# Mutating an antibody Fv against the 10 kDa chaperonin

The target was the 10 kDa chaperonin from Actinomycetes: MARSEITAQPTSARDGLELSFESANADGNSVANTGQQVTVVRSSASSDRLVTQVTGGVVRGLALNDPDVTVPAGSTVVLGPWPTIYNQDDGTVHLDYDDETSLEVAVIEVG

The starting Fv, with heavy (H:) and light (L:) chains each numbered sequentially: VH: EVQLQQSGTVLARPGASVKMSCEASGYTGKLRIIHWVKQRPGQGLEWIGAILDVLNVASYIQKFKGKAKLTAVTSTTSVYMELSSLTNEDSAVYYCTLPDHQQILQYWGQGTLVTVSA VL: EIVLTQSPVTLSVTPGDSVSLSCRASRDINFDLHWFQQTSHESPRLLIKYAFELDSGIPSRFSGSGSGTDFTLSINSVETEDFGMYFCQQFYSQPYTFGGGTKLEIK

Predicted structure:
Amino acid sequence: MARSEITAQPTSARDGLELSFESANADGNSVANTGQQVTVVRSSASSDRLVTQVTGGVVRGLALNDPDVTVPAGSTVVLGPWPTIYNQDDGTVHLDYDDETSLEVAVIEVG
Amino acid sequence: EVQLQQSGTVLARPGASVKMSCEASGYTGKLRIIHWVKQRPGQGLEWIGAILDVLNVASYIQKFKGKAKLTAVTSTTSVYMELSSLTNEDSAVYYCTLPDHQQILQYWGQGTLVTVSA
Amino acid sequence: EIVLTQSPVTLSVTPGDSVSLSCRASRDINFDLHWFQQTSHESPRLLIKYAFELDSGIPSRFSGSGSGTDFTLSINSVETEDFGMYFCQQFYSQPYTFGGGTKLEIK
Repeated sequence: MARSEITAQPTSARDGLELSFESANADGNSVANTGQQVTVVRSSASSDRLVTQVTGGVVRGLALNDPDVTVPAGSTVVLGPWPTIYNQDDGTVHLDYDDETSLEVAVIEVG
Repeated sequence: EVQLQQSGTVLARPGASVKMSCEASGYTGKLRIIHWVKQRPGQGLEWIGAILDVLNVASYIQKFKGKAKLTAVTSTTSVYMELSSLTNEDSAVYYCTLPDHQQILQYWGQGTLVTVSA
Repeated sequence: EIVLTQSPVTLSVTPGDSVSLSCRASRDINFDLHWFQQTSHESPRLLIKYAFELDSGIPSRFSGSGSGTDFTLSINSVETEDFGMYFCQQFYSQPYTFGGGTKLEIK
């Protein structure tokens, strides 16, 4: 199975937006990142989940570690926007999950 | 040019609730993430949480779940923080802050002083 | 939760001295450490982004270094307007956290 891309939803400050969530993909997700994308992770799980940002970068000869965030049981976490220093070569941020079940993801464009 | 204007000083009794505001100006963008930070007198800064303004979606550090409630009014550039069940530990200056495009907290409000006393 | 430990808690110096302030993270945070200054009765002011990048308008006497878990803010030849509190902050992982601060005061 392949990583699934989530397309950022356009927004307007005055129009409102109903978020379209999709299920987290077992093989992870990717998000195009220009520094203006925010990812909302919503959990209906009964236990904590870990979301990892898989970096593709080397900065000044140093391979970057993959930052992670805990999504507590039944909660919502807002991720990013990320600096582009963490981008994969194709300009995306990769998201991996320790357990993708009961996670839903939505991406919106800010700014 | 971006400025964050916060509501004025609040004097409150223990057990009460307070609601403070933060309004952005000079900003022409769309969706924003507004962060809230607590600072007790003579102490450091403590991140409370953040809210996506137009979507009214917030996340909080565990310590502030149930204590703080962040809300936004989609027709304006205003966000609010309500603190409930106030105690002396809630006496502090509360800042709203807005990140730049590199996601670093560049723009800060002037702070709202909350004093809780009997 | 990532804990940022700043040292020293207080640093007393005379204008013209050079100083270094330390921030240690409880785990590797790459370069995602940022420095803020807070003088009396003011909101925090961003000084340094991503460990070493000076924010626009910040004097060149300020510099930052480090990566991973150990970070340093240096002030070469402290000026009178530099006295106040200095905080480090990580944006690597939620919840975002600040260090406890270092007070730079006149000796």

All structures and outcomes were computed, and none was measured by experiment.

## H:L31N

Following H:L31N, the target was predicted to be bound about as well as by the starting design. In CDR-H1, H:Leu31 lay against target Thr11 and Val110, with a main-chain hydrogen bond to Gly111. Asparagine kept these, reached Ile108 and hydrogen-bonded to the Glu109 backbone. The cost of taking an amide out of water may have cancelled that gain, and leucine stayed.

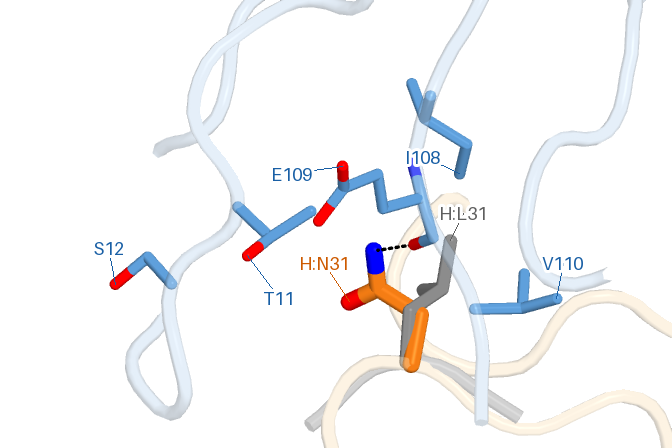
H:L31N with the old side chain gray, the new one orange, and target residues including Thr11, Glu109 and Val110 blue. Each close-up shows one of several predicted models, with close polar atoms joined by dashes; some don't hold up in repeat predictions, and the text doesn't count them.

## H:Q103D

As for H:Q103D, the modelled Fv bound much like the starting design. In CDR-H3, H:Gln103 rested on target Pro81 and hydrogen-bonded to the Gly35 backbone. The shorter aspartate kept only the proline contact, while L:Phe31 picked up target Arg60. The glutamine's hydrogen bond seemed to be worth little, but the mutation was not adopted.

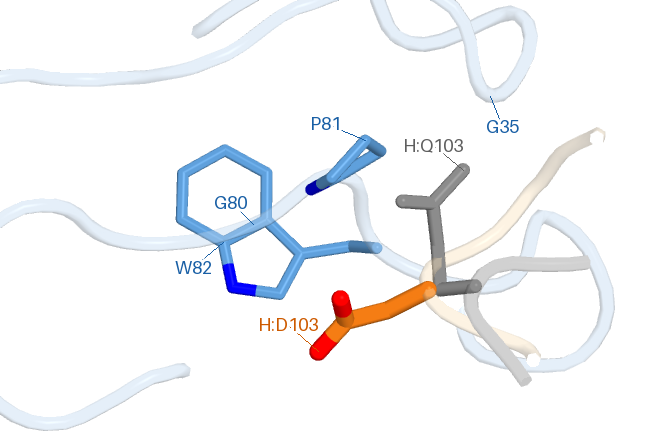
H:Q103D beside target Gly35, Gly80, Pro81 and Trp82.

## H:I33M + L:D32V

The H:I33M + L:D32V mutant, modelled with the target, seemed no different as a binder and was set aside. In CDR-H1, methionine traded the isoleucine's contact with target Pro81 for Val78. In CDR-L1, valine could not reproduce the aspartate's hydrogen bond to target Tyr86 and only grazed that residue. A new backbone hydrogen bond from L:Tyr50 to target Arg60 may have compensated.

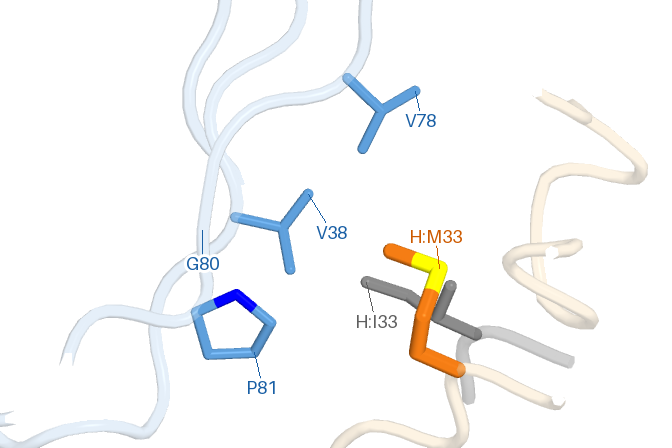
H:I33M among target Val38, Val78, Gly80 and Pro81.

## H:Q103G

H:Q103G rendered the Fv far stickier toward the target in the prediction, and this became the best design so far. Glycine gave up the bond to target Gly35 and scarcely reached Pro81. The gains appeared in CDR-H2: H:Asp53 formed a salt bridge with target Arg14, H:Val54 settled against the same arginine, and H:Leu55 met target Glu18. Removing the side chain, or freeing the CDR-H3 backbone, probably let the heavy chain seat better.

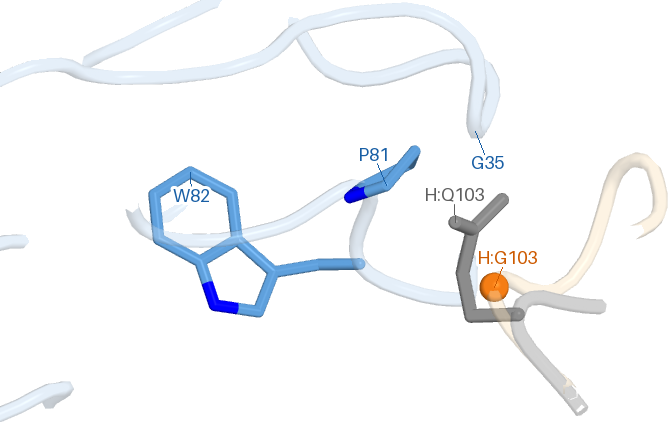
H:Q103G beside target Gly35, Pro81 and Trp82.

## H:V57R + L:D28T

Between the best design so far and the H:V57R + L:D28T mutant, the better predicted binder was by far the former. In CDR-H2, H:Val57 had skimmed target Leu19, Val40, Thr76 and Val78, a largely nonpolar patch where the charged arginine found no stable partner. In CDR-L1, threonine still touched target Asn65 but lacked the aspartate's hydrogen bond. The heavy chain also lost its Arg14 salt bridge and contacts with target Val38 and Gly111. Either mutation could have been responsible.

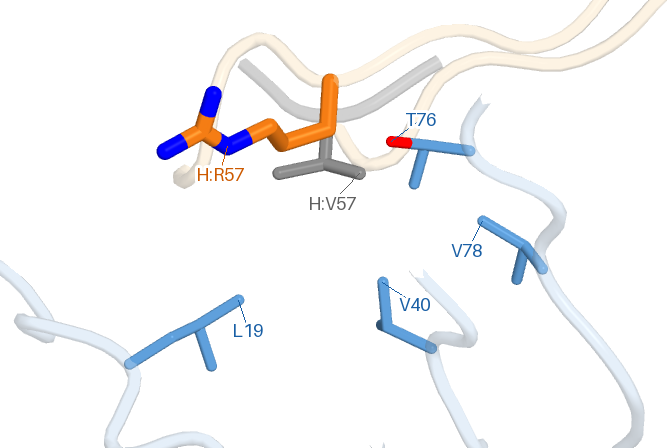
H:V57R near target Leu19, Val40, Thr76 and Val78.

## H:L55I + L:D32W

Following H:L55I + L:D32W, the target was expected to be bound far worse than by the best design so far. H:Leu55 had covered target Leu17, Glu18 and Leu19, whereas isoleucine reached only Leu19. Tryptophan replaced the hydrogen bond to target Tyr86 with packing against Pro67 and Tyr86. Its bulk may have disturbed the fit, since L:Tyr50 left target Ile85 and H:Leu31 lost its bond to target Gly111, but neither mutation was tested alone.

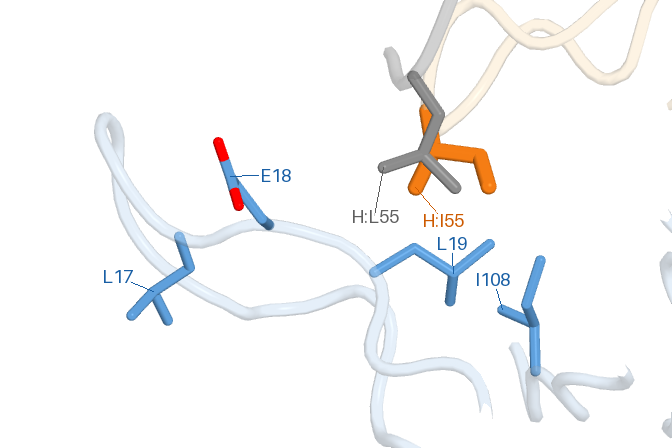
H:L55I beside target Leu17, Glu18, Leu19 and Ile108.

## L:D32L

With L:D32L alone, the Fv was computed to bind far more loosely, so aspartate stayed. Leucine exchanged the hydrogen bond to target Tyr86 for nonpolar contacts with Pro83, Ile85 and Tyr86, and H:Leu55 slipped off target Glu18. The missing bond was unlikely to be the whole explanation, because the earlier valine-containing mutant had tolerated its loss. Leucine's particular shape may have fitted poorly.

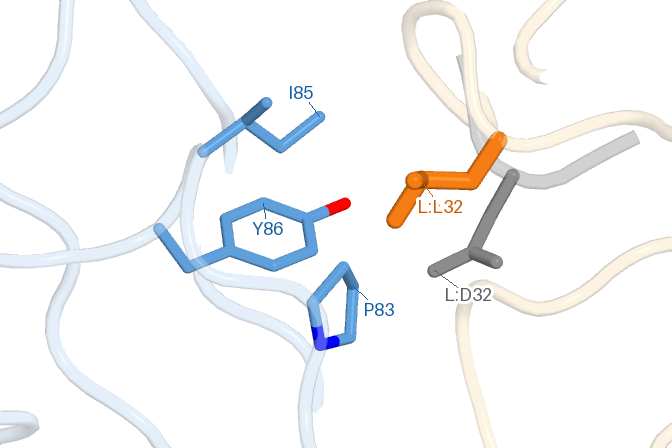
L:D32L against target Pro83, Ile85 and Tyr86.

## H:L55T + H:A58V

Modelled in the complex, H:L55T + H:A58V appeared to be a stronger binder, and both CDR-H2 mutations were carried forward. Threonine kept target Leu19 but let go of Leu17 and Glu18, and valine, like alanine, only brushed target Thr76. The bond between H:Leu31 and target Gly111 also disappeared. These contacts did not explain the improvement.

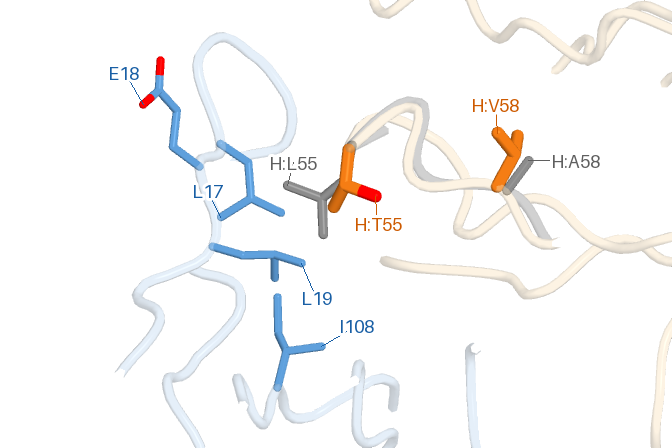
H:L55T + H:A58V with target Leu17, Glu18, Leu19 and Ile108.

## L:N30Y + L:E53Y

L:N30Y + L:E53Y left the modelled Fv far less sticky than the best design so far. In CDR-L1, L:Asn30 had nestled against target Leu64 and Asn65, hydrogen-bonding to the latter's backbone. Tyrosine kept the packing but bonded to the Asn65 side chain instead. Position 53, in CDR-L2, had no lasting contact before or after. That pointed toward a need for a compact residue at 30, without proving it.

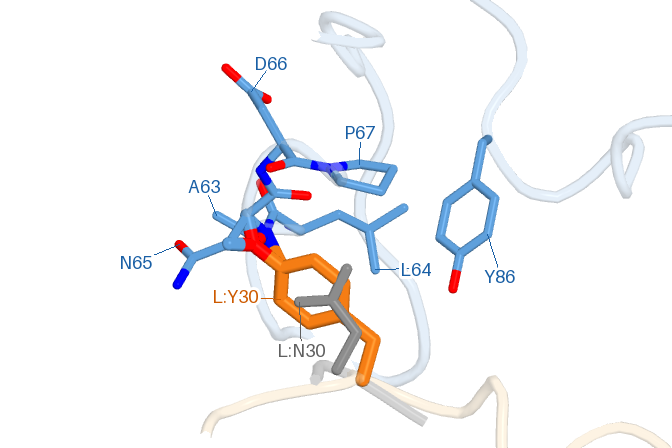
L:N30Y near target Leu64, Asn65, Pro67 and Tyr86.

## L:Y50R + L:Q94E

Of the best design so far and the L:Y50R + L:Q94E mutant, the prediction favored the former by a wide margin. In CDR-L2, L:Tyr50 had lain on target Pro83 and Ile85, while in CDR-L3, L:Gln94 touched target Val69 and hydrogen-bonded to the Val78 backbone. The mutant could not be placed reliably, so its contacts were unknown. Bringing charges to these nonpolar surfaces was a plausible cause.

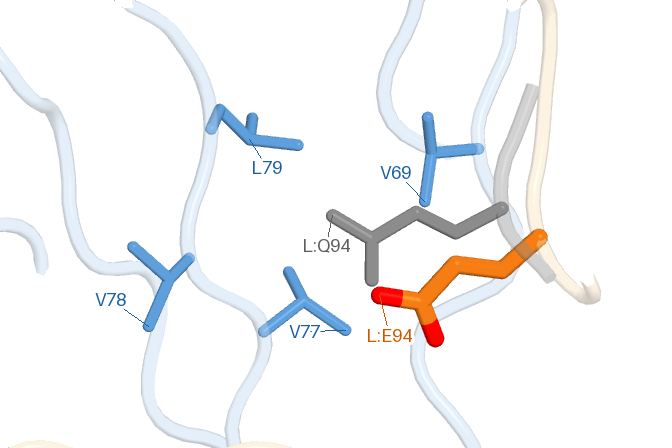
L:Q94E laid onto the earlier design's pose, with target Val69, Val77, Val78 and Leu79.

## H:Y27V + H:R32S

The predicted effect of H:Y27V + H:R32S on binding was neutral, and the pair was not kept. In CDR-H1, H:Tyr27 had just reached target Val110, and H:Arg32 sat near the like charge of target Arg14. Neither replacement held a contact, although H:Leu31 regained its bond to target Gly111. Any relief of repulsion was apparently small or offset.

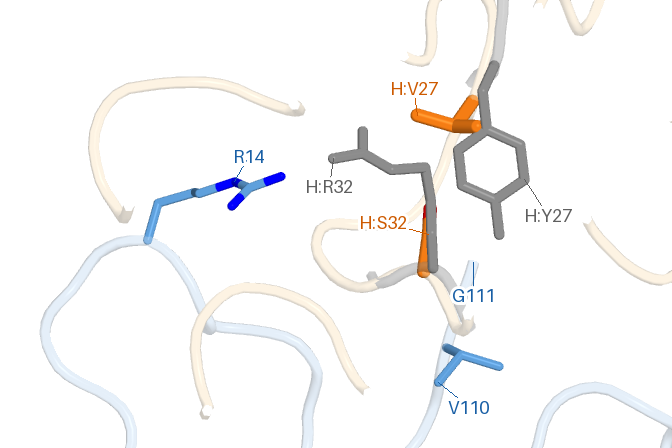
H:Y27V + H:R32S near target Arg14, Val110 and Gly111.

## L:R27K + L:E53D

After L:R27K + L:E53D, the target was predicted to be bound about as well as by the best design so far, which stood. In CDR-L1, lysine dropped the arginine's salt bridge to target Asp68, while aspartate made one to target Arg60 that glutamate had not. L:Tyr50 gained a backbone hydrogen bond to Arg60, and L:Tyr92 lost its bond to target Asp66. It looked like an even trade.

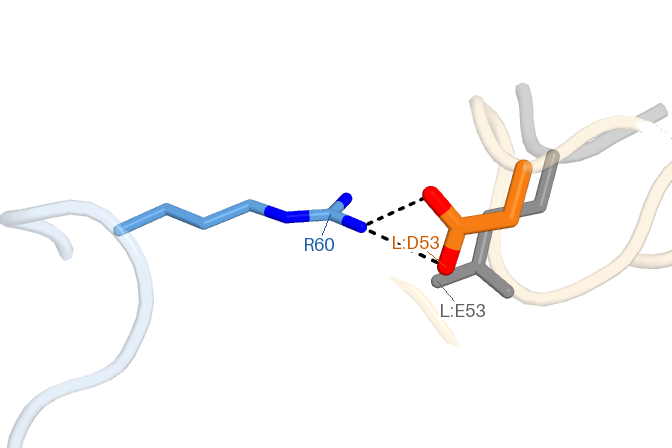
L:E53D beside target Arg60.

## H:G103D

As for H:G103D, the modelled Fv bound more loosely, and glycine stayed. Aspartate pressed on target Pro81, which glycine had hardly touched, so more contact again meant no advantage. With both glutamine and aspartate faring worse than glycine, the likeliest reading was that this position needed space or backbone freedom.

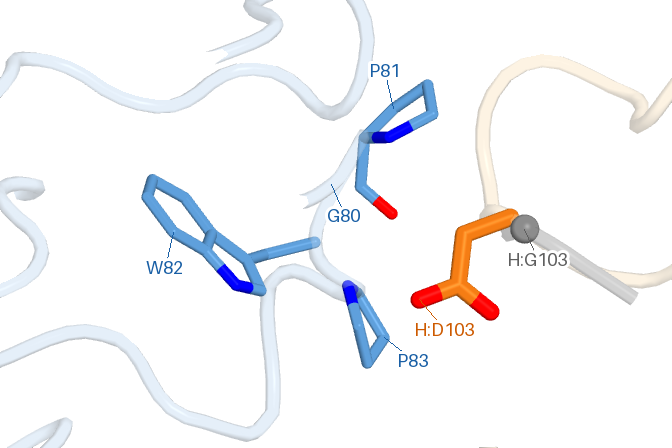
H:G103D beside target Gly80, Pro81, Trp82 and Pro83.

## H:V54P + L:Y92F

The H:V54P + L:Y92F mutant seemed a stronger binder in the model and became the best design so far. Proline kept the valine's contact with target Arg14 and added Leu17, perhaps also stiffening CDR-H2. The backbones of H:Val73 and H:Thr74 now hydrogen-bonded to Arg14, though H:Thr55 left target Leu19. In CDR-L3, phenylalanine lost the tyrosine's bond to the target Asp66 backbone but spread its packing from Pro67 to Asn65 and Asp66. The credit could not be divided.

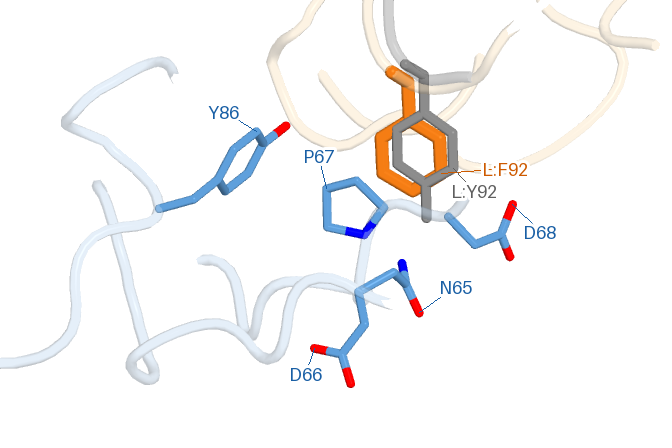
L:Y92F with target Asn65, Asp66, Pro67, Asp68 and Tyr86.

## L:D32M + L:Q94Y

L:D32M + L:Q94Y made the Fv stickier in the prediction, and both mutations were retained. L:Asp32 had by now drifted almost clear of target Tyr86, whereas the flexible, unbranched methionine lay against both Pro83 and Tyr86. Tyrosine gave up the glutamine's bond to target Val78 but covered Val69, Val77 and Leu79, a hydrophobic surface suited to an aromatic ring. Its main chain paired with those of target Asp68 and Thr70, and the L:Phe92 backbone also bonded to Asp68. This strand-like pairing offered an attractive explanation, though neither mutation was isolated.

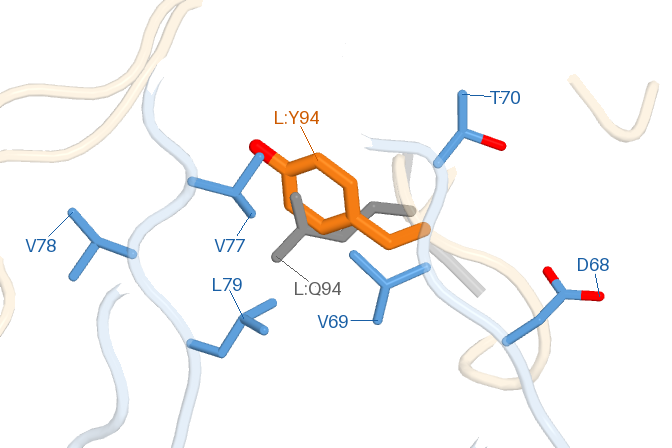
L:Q94Y with target Asp68, Val69, Thr70, Val77 and Leu79.

## H:L31W + H:V58S

Between the best design so far and the H:L31W + H:V58S mutant, neither was the better predicted binder, so nothing changed. Tryptophan kept the leucine's contacts with target Thr11, Leu17 and Ile108, but exchanged Val110 for Leu19 and a hydrogen bond to the Ala13 backbone. Serine, like valine, stayed at the fringe of target Thr76 and Val78. The larger ring seemed to be accommodated through rearranged contacts, without net benefit.

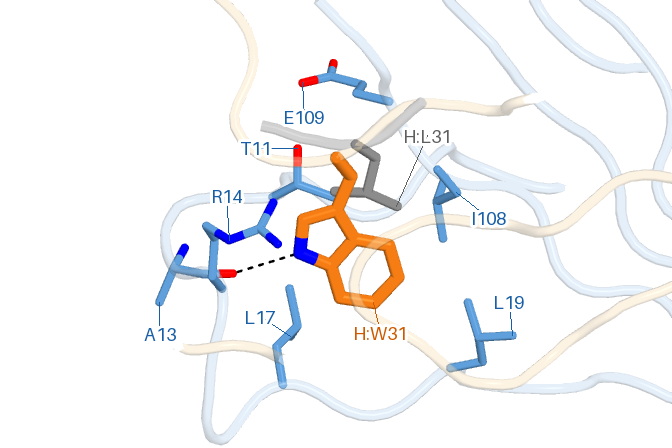
H:L31W among target Thr11, Ala13, Leu17, Leu19 and Ile108.

## L:S93A

The computed effect of L:S93A on binding was negative, and serine stayed. In CDR-L3, L:Ser93 had hydrogen-bonded to target Asp68, which alanine only grazed. Across the interface, H:Lys30 and H:Leu31 also lost their main-chain bonds to target Val110. The hydroxyl, a good partner for a carboxylate, probably helped hold the Fv in position.

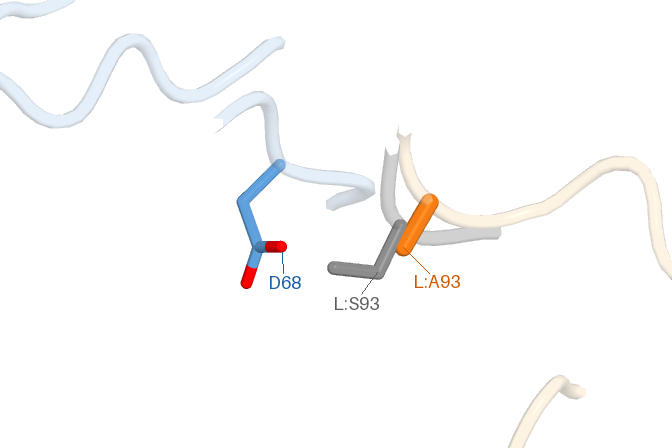
L:S93A beside target Asp68.

## The resulting design

The overall best design carried H:V54P + H:L55T + H:A58V + H:Q103G + L:D32M + L:Y92F + L:Q94Y. It was predicted to bind far better than the starting Fv, with a confidently modelled interface.

Its sequence was: VH: EVQLQQSGTVLARPGASVKMSCEASGYTGKLRIIHWVKQRPGQGLEWIGAILDPTNVVSYIQKFKGKAKLTAVTSTTSVYMELSSLTNEDSAVYYCTLPDHQGILQYWGQGTLVTVSA VL: EIVLTQSPVTLSVTPGDSVSLSCRASRDINFMLHWFQQTSHESPRLLIKYAFELDSGIPSRFSGSGSGTDFTLSINSVETEDFGMYFCQQFFSYPYTFGGGTKLEIK

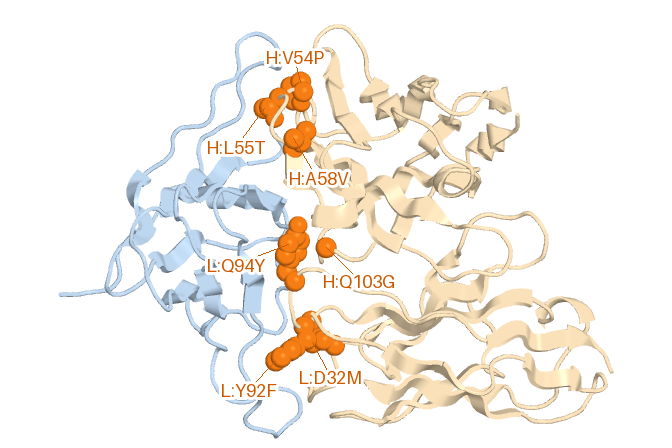
The whole final complex, with the target pale blue, the Fv pale orange and the mutated side chains as orange spheres.

## What the predictions favored

On the heavy chain, the clearest preference was for H:Gly103, whose backbone ultimately bonded to that of target Pro81. Target Arg14 was held by the acidic H:Asp53, by H:Pro54 and by nearby backbone groups. Nonpolar H:Leu31, H:Ile33, H:Leu52 and H:Val57 covered the target surface formed by Leu17, Leu19, Val38, Val40, Val78 and Ile108, although position 31 tolerated quite different side chains.

On the light chain, the predictions favored a hydroxyl at L:Ser93 for target Asp68, flanked by aromatic L:Phe92 and L:Tyr94, whose backbones paired with the target strand. Compact, polar L:Asn30 and flexible L:Met32 met target Tyr86, while the rings of L:Phe31 and L:Tyr50 covered target Ile85. Apart from the serine, these choices rested on paired mutations or on contacts alone.

Single mutations argued against glutamine or aspartate at H:103, leucine at L:32 and alanine at L:93. Less certainly, paired mutations warned against bulky rings at L:30 and L:32, and against charges facing the target's nonpolar patches at H:57, L:50 and L:94.